# Design review: an antibody Fv against bacterial S-adenosylmethionine decarboxylase

Target sequence: MTKNQTSQELILNLYNCSLEVVSSKEKIQEFVDLLCPLIEMKKYGPLRIERFGQKSLFGEGYSFLQFIETSSVTGHLIEINEPKAYINIFSCQHFNAIKAAKFTKEFFKAKRIRKKIIYR

Starting Fv: VH: QVQLVQSGAEVKKPGASVKVSCKASGYTNTVYLIHWVRQAPGQGLEWIGKIRSDGKLKHFNQKFEDRATLTVDRSTSTVYMELSSLRSEDTAVYYCAKQQKDYLLYWGQGTTVTVSS VL: DIQMTQSPSSLSASVGDRVTITCRTSGNVHNDLAWYQQKPGKAPKLLIYNANNLADAVPSRFSGSGSGTDYTLTISSLQPEDFATYYCQHERSHRWTFGGGTKVEIK

Predicted structure:
């Protein structure tokens, strides 16, 4: 029997995403701005977006970090070949992970998603 | 070291088209972004557009959308900018630049395009 | 699209002066703003990225500051080699915009 814990992590792999979305800083900002209220989380500080990987076999792409009070949302976006997104949502309190996963899939227009929910 | 080498100066008449090349060499990703920026004599920098080296992402300054064409020859690592229906106001130096992170780090030497009767 | 307004359009200053150039944006750019230097006959060179980060090999007399819609490039002690035109730049929705430029002339 697993103890009921409020801490929760949602791990998302998104495949065949929209290139226009994964390559847009404005869309990444919008994603975070819409996700946080959806899961009833309050942002703490500004979104950090960085573009690197120039020497990577996967090419340059955006990575982002948003602090949330007691929590975080992070992501790594891949533009080469099949556009992809790897996203982690960690919270010290419960959130609706099914709702978050559905929203995230729709936002990135992913054709396929793999998800895992971890209780801590 | 990344280098961007552009084609030579062009003189054109109004109504013609010009096609400027930008060849990338040195260490490069398999996929990268090339931008085109122009500068009329005595004027500021004006962004024309960008293209991803695999041709799958193109964006333009709205001002040029109807006249500018960006293409890439992947086999030669060469990007082309074509501007049609030339006017005297299109007289400028045309630069290509490679994006690294969120800024234009590597620039070509510039190509002077002169449009005169 | 975000409009970028630089001021002044030109200025003259003496070697050793503190020079301040401003870039005002039509909407919040969240510190996503770069500064470039261009000397006559040369391609632009990156000075500052993300509003306040100094690019590699750029002298420490250059600094960037600001937030929201108001951004500043400062040269703390103007040198003869700083004669140039300076441009701010922002990207939104895949479109890049340069400011109109500020020409710095040495007296």
């Amino acid at each position: 029997m697993t103890k009921n814990q409020t801490s929760q992590e949602l791990i998302l792999n998104l495949y065949n995403c929209s290139l226009e979305v994964v390559s847009s800083k404005e869309k990444i900002q919008e994603f975070v701005d819409l996700l946080c209220p959806l899961i009833e989380m309050k942002k703490y500080g500004p979104l950090r977006i960085e573009r690197f990987g120039q020497k990577s076999l996967f090419g340059e792409g955006y990575s982002f970090l948003q602090f949330i009070e007691t929590s975080s949302v992070t992501g790594h976006l891949i533009e080469i070949n099949e556009p992809k997104a790897y996203i982690n949502i960690f919270s010290c309190q419960h959130f609706n992970a099914i709702k978050a996963a559905k929203f995230t899939k729709e936002f990135f227009k992913a054709k396929r998603i793999r998800k895992k929910i971890i209780y801590r | 070291q990344v280098q961007l080498v552009q084609s030579g100066a062009e003189v054109k008449k109004p109504g013609a088209s010009v096609k400027v090349s930008c060849k990338a060499s040195g260490y490069t990703n398999t996929v990268y972004l090339i931008h085109w920026v122009r500068q009329a004599p005595g004027q500021g920098l004006e962004w024309i557009g960008k293209i991803r080296s695999d041709g799958k992402l193109k964006h333009f300054n709205q001002k040029f959308e109807d006249r500018a064409t960006l293409t890439v020859d992947r086999s030669t690592s060469t990007v082309y900018m074509e501007l049609s229906s030339l006017r005297s106001e299109d007289t400028a130096v045309y630069y290509c630049a490679k994006q690294q992170k969120d800024y234009l780090l590597y620039w070509g030497q510039g190509t002077t395009v002169t449009v005169s009767s | 699209d975000i409009q970028m307004t630089q001021s002044p359009s030109s200025l003259s200053a003496s070697v050793g002066d503190r020079v301040t150039i401003t870039c005002r944006t039509s909407g919040n750019v969240h510190n996503d703003l770069a500064w470039y230097q261009q000397k006559p006959g040369k391609a632009p060179k990156l000075l500052i990225y993300n509003a306040n980060n100094l690019a590699d090999a750029v002298p420490s007399r250059f600094s960037g500051s600001g937030s929201g819609t108001d951004y500043t490039l400062t040269i703390s002690s103007l040198q003869p080699e700083d004669f140039a035109t300076y441009y701010c730049q922002h990207e939104r929705s895949h479109r890049w915009t340069f400011g109109g430029g500020t020409k710095v002339e040495i007296k």

The site on S-adenosylmethionine decarboxylase spans a largely helical stretch from Leu19 to Gln29, strand residues including Arg51 and Tyr62, and loops carrying Gln54 to Glu60, Glu79 and Ile80. Binder residues take the prefix H: or L: for the heavy or light chain, numbered sequentially along each; target residues have no prefix.

All structures and binding outcomes here are computed predictions, not measurements. Each trial modifies the incumbent, the best design so far, and its substitutions carry forward only if it improves on that design.

## The Ile80 edge and the Lys25 region

Trial 1 combines H:Thr30→Ile, at a residue grazing Ile80, with L:Glu91→Tyr, at one salt-bridged to Lys25. The calculation strongly favors the pair, and both carry forward. H:Ile30 has no stable contact and L:Tyr91 only brushes Lys25, while L:Arg92 gains a hydrogen bond to Gln29. These contacts do not explain so large a gain.

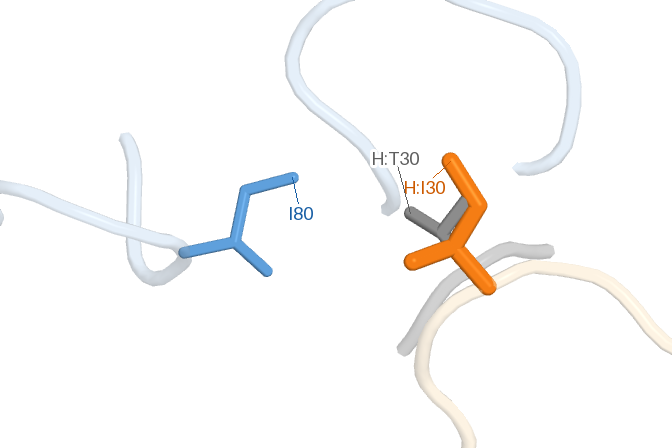
H:Thr30→Ile beside Ile80, with the old side chain gray, the new one orange and the target's residues blue. Throughout, dashed lines are the polar contacts of just the one model drawn; the discussion ignores those that don't recur across predictions.

Trial 2 makes H:Gln100→Arg, H:Asp102→Ser and L:His94→Arg. The glutamine hydrogen-bonds to Gln54 and the histidine to Ser23; the aspartate forms a salt bridge with Lys25, hydrogen-bonds to Tyr62 and lies against Arg51. The variant is expected to be a much weaker binder and cannot be placed reliably. Removing an acid and adding positive charge near Lys25 and Arg51 may be responsible.

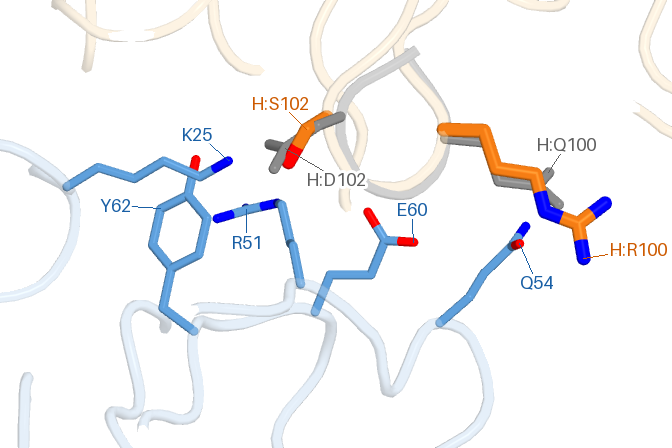
H:Asp102→Ser and H:Gln100→Arg, overlaid on the incumbent's pose, with Lys25, Arg51, Gln54 and Tyr62.

Trial 3 tries H:Arg52→Phe, L:Tyr91→Glu and L:His94→Thr. The arginine holds Glu79 by a salt bridge and a hydrogen bond to its backbone, the tyrosine skims Lys25, and the histidine covers Ser23 and Ser24. This set is strongly disfavored. H:Phe52 rests against Ser23 and Glu79, L:Glu91 does not recover its salt bridge, and L:Thr94 bonds to Glu26 instead. Lost polar contacts with Glu79 and Ser23 are a plausible cost.

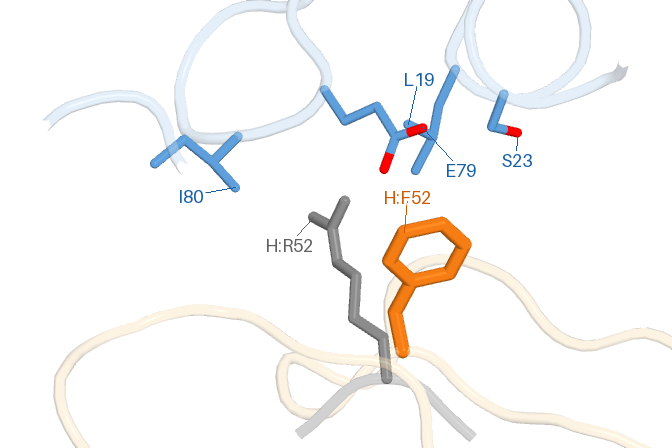
H:Arg52→Phe among Leu19, Ser23, Glu79 and Ile80.

## CDR-H3 and the surrounding loops

Trial 4 pairs H:Leu57→Met, at a contact with Leu19, with H:Asp102→Phe, at the link to Lys25 and Tyr62. Predicted binding is far weaker, and no dependable pose emerges. A phenyl ring offers neither the charge nor the hydrogen bonding of a carboxylate, which probably matters here.

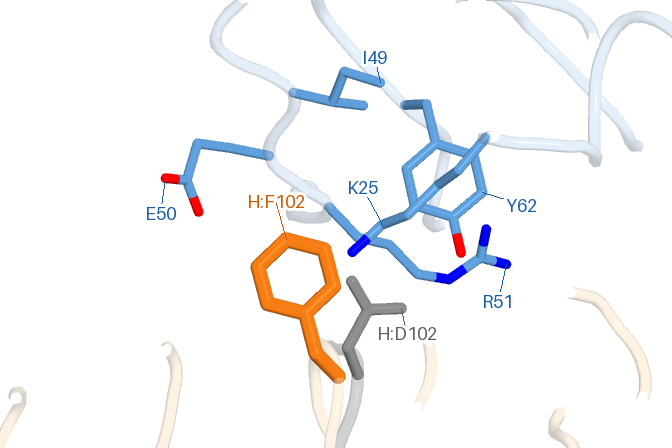
H:Asp102→Phe on the incumbent's pose, near Lys25, Arg51 and Tyr62.

In trial 5, H:Asp102→Trp accompanies L:Ser93→Asn and L:His94→Gln, replacing partners of Lys25, Glu26 and Ser23 respectively. The calculation heavily disfavors them. L:Asn93 still meets Glu26 and L:Gln94 still bonds to Ser23, but H:Trp102 lies against Glu50 and Arg51 with no bond to Lys25 or Tyr62. Bulk seems a poor replacement for those polar interactions.

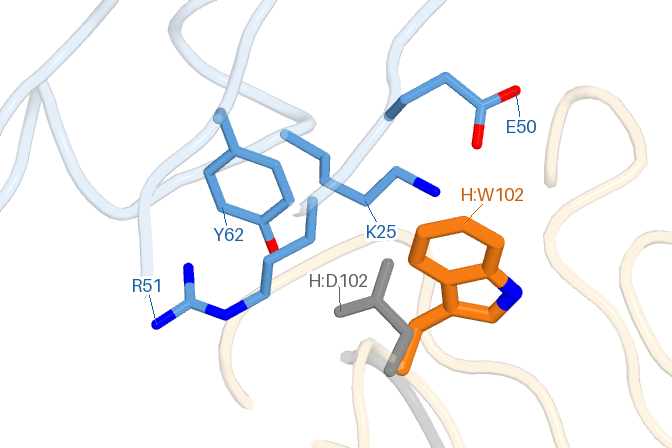
H:Asp102→Trp with Lys25, Glu50, Arg51 and Tyr62.

Trial 6 introduces H:Lys101→Tyr, L:Asp32→Thr and L:Ser93→Gly. The lysine lies along Arg51 and bonds through its backbone to Glu60, the aspartate pairs with Lys25, and the serine touches Glu26. A much weaker binder is expected. With the pose uncertain, lost charge pairing and a looser CDR-L3 are only possible explanations.

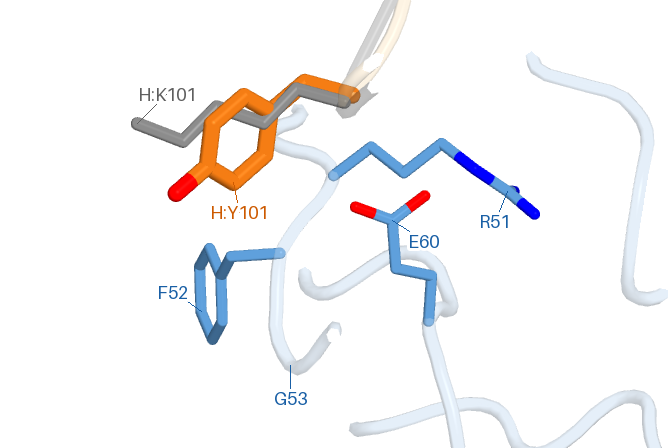
H:Lys101→Tyr on the incumbent's pose, beside Arg51, Phe52, Gly53 and Glu60.

Trial 7 joins H:Asn29→Asp, at a contact with Gln54, to H:Asp102→Ser, at the Lys25 salt bridge. The pair is sharply disfavored and yields no trustworthy placement. Serine cannot balance the charge of Lys25, though the new acid in CDR-H1 may contribute too.

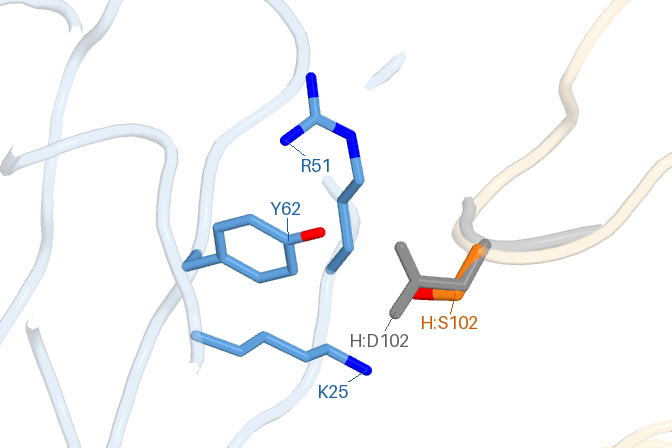
H:Asp102→Ser on the incumbent's pose, with Lys25, Arg51 and Tyr62.

## The helical stretch and CDR-L3

Trial 8 makes H:Asp102→Ile, L:Arg92→Trp and L:Ser93→Tyr, at residues engaging Lys25, Gln29 and Glu26 respectively. The variant is expected to bind far more weakly, and its position is unresolved. The missing carboxylate is again a suspect, as is crowding from adjacent aromatic rings.

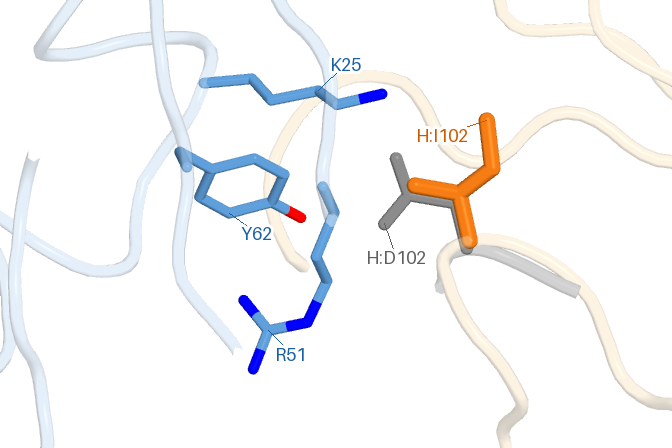
H:Asp102→Ile on the incumbent's pose, among Lys25, Arg51 and Tyr62.

Trial 9 alters contacts with Gln54, Leu19 and Gln29 through H:Asn29→Ser, H:Leu57→Phe and L:Arg92→Pro, in that order. The calculation strongly disfavors the result and gives no reliable contacts. Proline may distort CDR-L3, but its effect cannot be separated from the others.

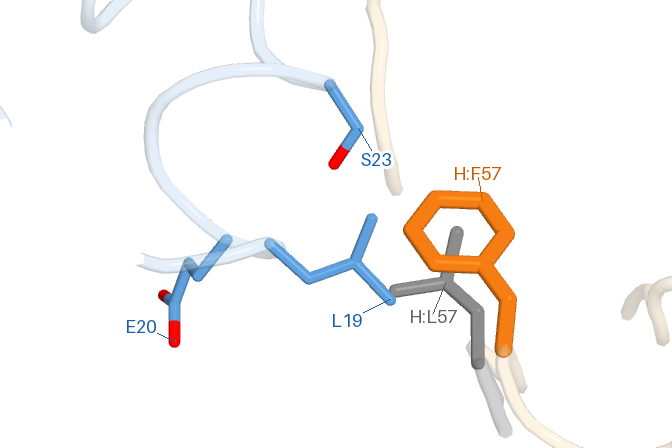
H:Leu57→Phe near Leu19, Glu20 and Ser23.

Trial 10 makes L:Asp32→Ser, L:Arg92→Phe and L:Ser93→Thr. The old residues supply a salt bridge to Lys25, a hydrogen bond to Gln29 and contact with Glu26, respectively. This variant is expected to be a stronger binder and becomes the incumbent.

L:Ser32 hydrogen-bonds to Lys25, and L:Thr93 stays against Glu26. L:Phe92 spreads across Lys25, Glu26 and Gln29, with a bond between its backbone and that of Glu26. Nearby, L:His30 gains a hydrogen bond to Gln29, and L:His94 to the Glu20 backbone. The ring plausibly covers the aliphatic parts of the helix's polar side chains, helping the light chain sit closer.

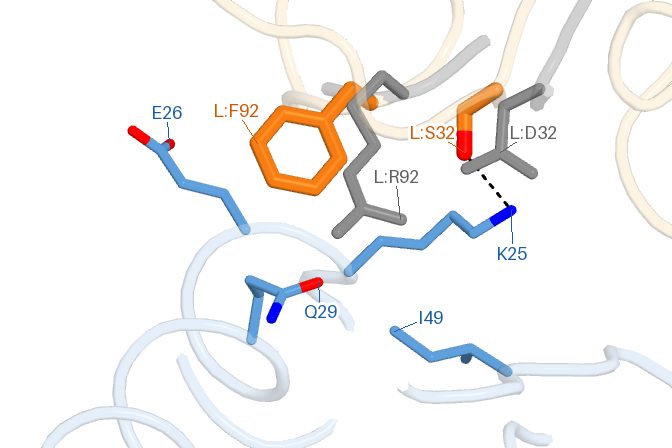
L:Arg92→Phe and L:Asp32→Ser with Lys25, Glu26 and Gln29.

Trial 11 tests L:Phe92→Tyr and L:Thr93→Asn, both against Glu26, with L:His94→Ser, where histidine reaches Glu20, Ser23 and Ser24. The combination is strongly disfavored. L:Tyr92 and L:Asn93 preserve their predecessors' contacts, whereas L:Ser94 makes no lasting contact. Losing the histidine is therefore the likeliest cause.

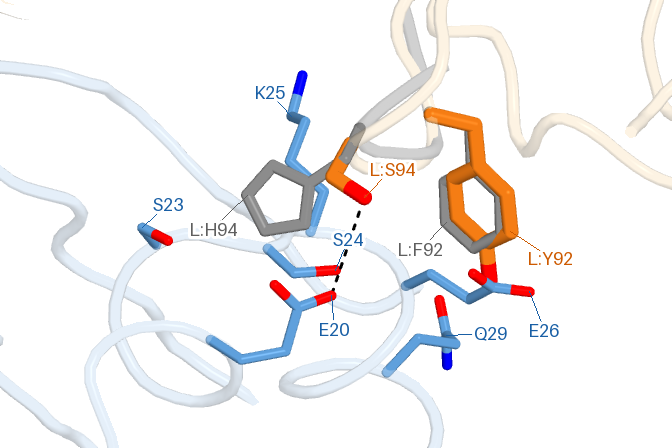
L:Phe92→Tyr and L:His94→Ser along Glu20, Ser23, Ser24, Glu26 and Gln29.

## The Glu79 loop and the Leu19 rim

Trial 12 brings H:Leu33→Phe, H:Arg52→His and L:Trp96→Arg. The leucine grazes Arg51, the arginine touches Leu19 and bonds to the Glu79 backbone, and the tryptophan has no consistent target contact. The calculation favors this set, and all three carry forward.

H:His52 keeps Leu19 and hydrogen-bonds to Glu79. H:Phe33 only skims the target, and L:Arg96 does not steadily engage it. However, H:Ile30 now reaches Gly59, and H:Val31 gains Gly59 and Glu79, so the benefit may come indirectly from a better-seated CDR-H1.

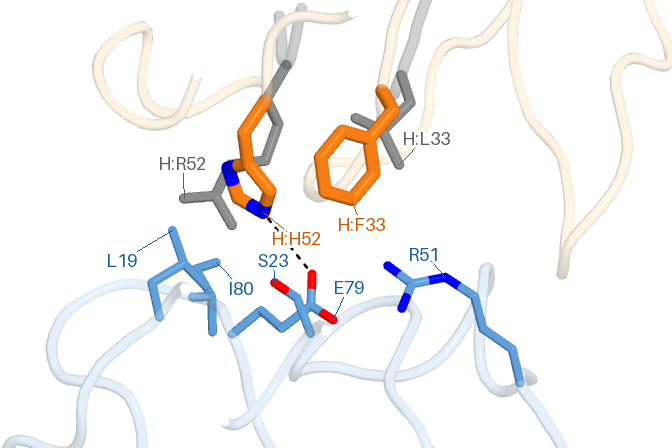
H:Arg52→His and H:Leu33→Phe with Leu19, Ser23, Arg51 and Glu79.

Trial 13 applies H:Asn29→His, H:Leu57→Asn and L:Tyr91→Asp. The asparagine meets Gln54, the leucine covers Leu19 and Glu20, and the tyrosine brushes Lys25. Predicted binding is essentially unchanged, so the incumbent stays. H:His29 hydrogen-bonds to Gln54 and L:Asp91 forms a salt bridge with Lys25, but H:Asn57 loses Glu20 and L:His94 loses its bond to Ser23. Gains and losses may cancel.

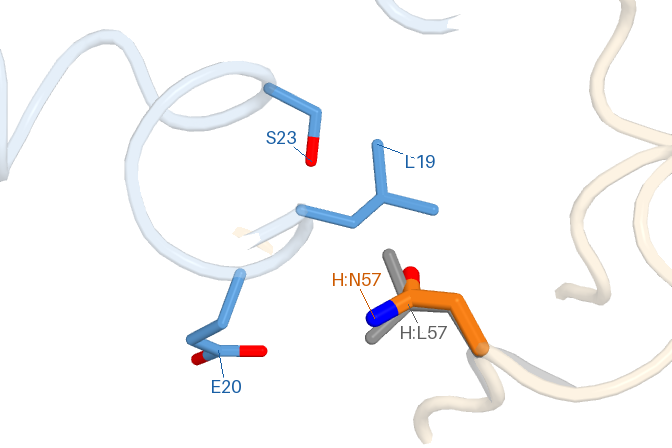
H:Leu57→Asn beside Leu19, Glu20 and Ser23.

## From Lys25 to the Gly59 loop

Trial 14 makes H:Asp102→Asn, L:Ser32→Asn and L:Tyr91→Thr, at residues meeting Lys25 by salt bridge, hydrogen bond and glancing contact. It is heavily disfavored, with no credible pose. Asparagine resembles aspartate in shape, suggesting that charge matters at H:102, although Lys25's other neighbors change too.

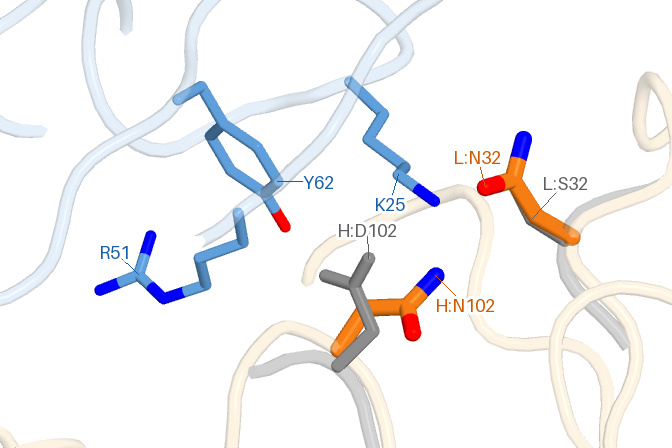
H:Asp102→Asn and L:Ser32→Asn on the incumbent's pose, with Lys25, Arg51 and Tyr62.

Trial 15 combines H:Leu57→Phe, H:Lys101→Leu and L:Phe92→His. The leucine sits on Leu19 and Glu20, the lysine's backbone bonds to Arg51 and Glu60, and the phenylalanine spans Lys25, Glu26 and Gln29. A far weaker binder is predicted. Most contacts persist and H:Leu101 adds the target's Phe52, but L:His92 loses Gln29 and H:Ile30 loses Gly59. These modest shifts do not readily explain the size of the drop.

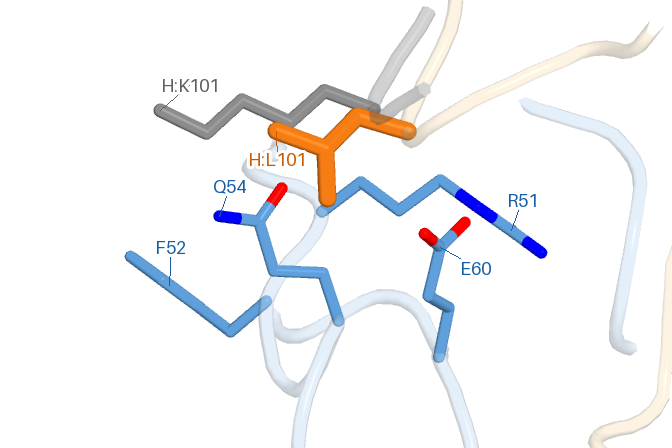
H:Lys101→Leu with Arg51, Phe52, Gln54 and Glu60.

Trial 16 tries H:Ile30→Met, H:Val31→Ala and H:Leu57→Ile. The first two positions touch Gly59 and Ile80, the valine also meets Glu79, and the leucine lies on Leu19 and Glu20. The calculation disfavors the variant. H:Ile57 keeps its contacts, but H:Met30 loses Gly59, and H:Ala31 gives up Glu79 and Ile80 while gaining a backbone bond with Glu60. Thinner packing between the target's loops is a likely reason.

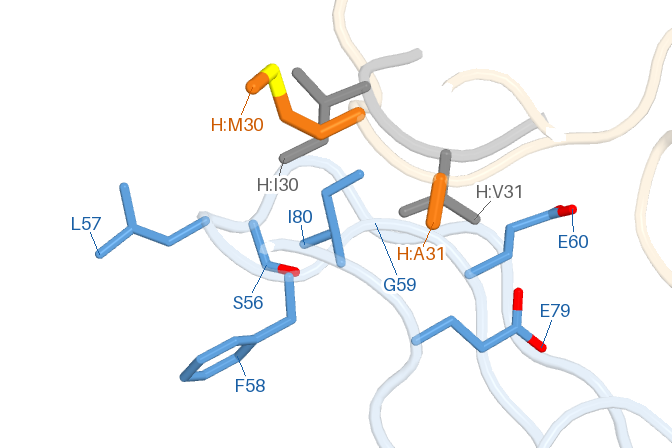
H:Val31→Ala and H:Ile30→Met with Gly59, Glu60, Glu79 and Ile80.

## The interface as a whole

The best design comes from trial 12 and is expected to be a much stronger binder than the start. It carries H:Thr30→Ile, H:Leu33→Phe, H:Arg52→His, L:Asp32→Ser, L:Glu91→Tyr, L:Arg92→Phe, L:Ser93→Thr and L:Trp96→Arg, and its interface is confidently modelled.

Final Fv: VH: QVQLVQSGAEVKKPGASVKVSCKASGYTNIVYFIHWVRQAPGQGLEWIGKIHSDGKLKHFNQKFEDRATLTVDRSTSTVYMELSSLRSEDTAVYYCAKQQKDYLLYWGQGTTVTVSS VL: DIQMTQSPSSLSASVGDRVTITCRTSGNVHNSLAWYQQKPGKAPKLLIYNANNLADAVPSRFSGSGSGTDYTLTISSLQPEDFATYYCQHYFTHRRTFGGGTKVEIK

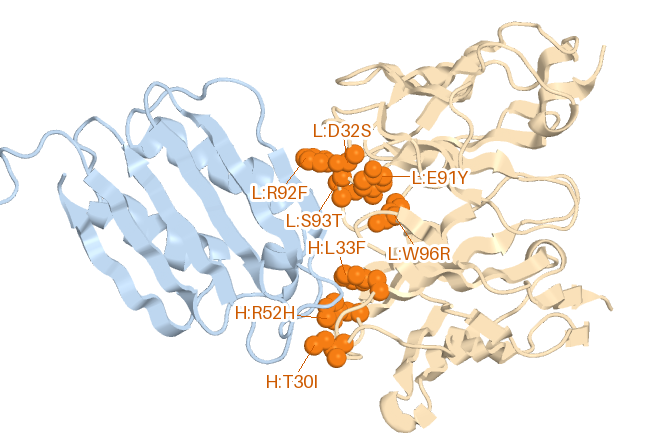
The whole final complex, target pale blue and binder pale orange, with side chains that differ from the start as orange spheres.

No substitution is tested alone, so preferences at single positions remain inferences. The predictions most consistently favor aspartate at H:102, facing Lys25 and Tyr62, and histidine at L:94, against Glu20, Ser23 and Ser24. Every variant replacing either is strongly disfavored.

Along the helix, the predictions favor phenylalanine at L:92, supported by small hydroxyl side chains at L:32 and L:93; other rings at L:92 appear only in disfavored variants. In the heavy chain, they favor branched hydrophobic residues at H:30 and H:31 between Gly59 and Ile80, a hydrogen-bond donor such as histidine at H:52 for Glu79, and keeping H:Leu57 and H:Lys101. They weigh against neutralizing H:102, trading polar anchors for hydrophobic bulk and thinning the packing of CDR-H1.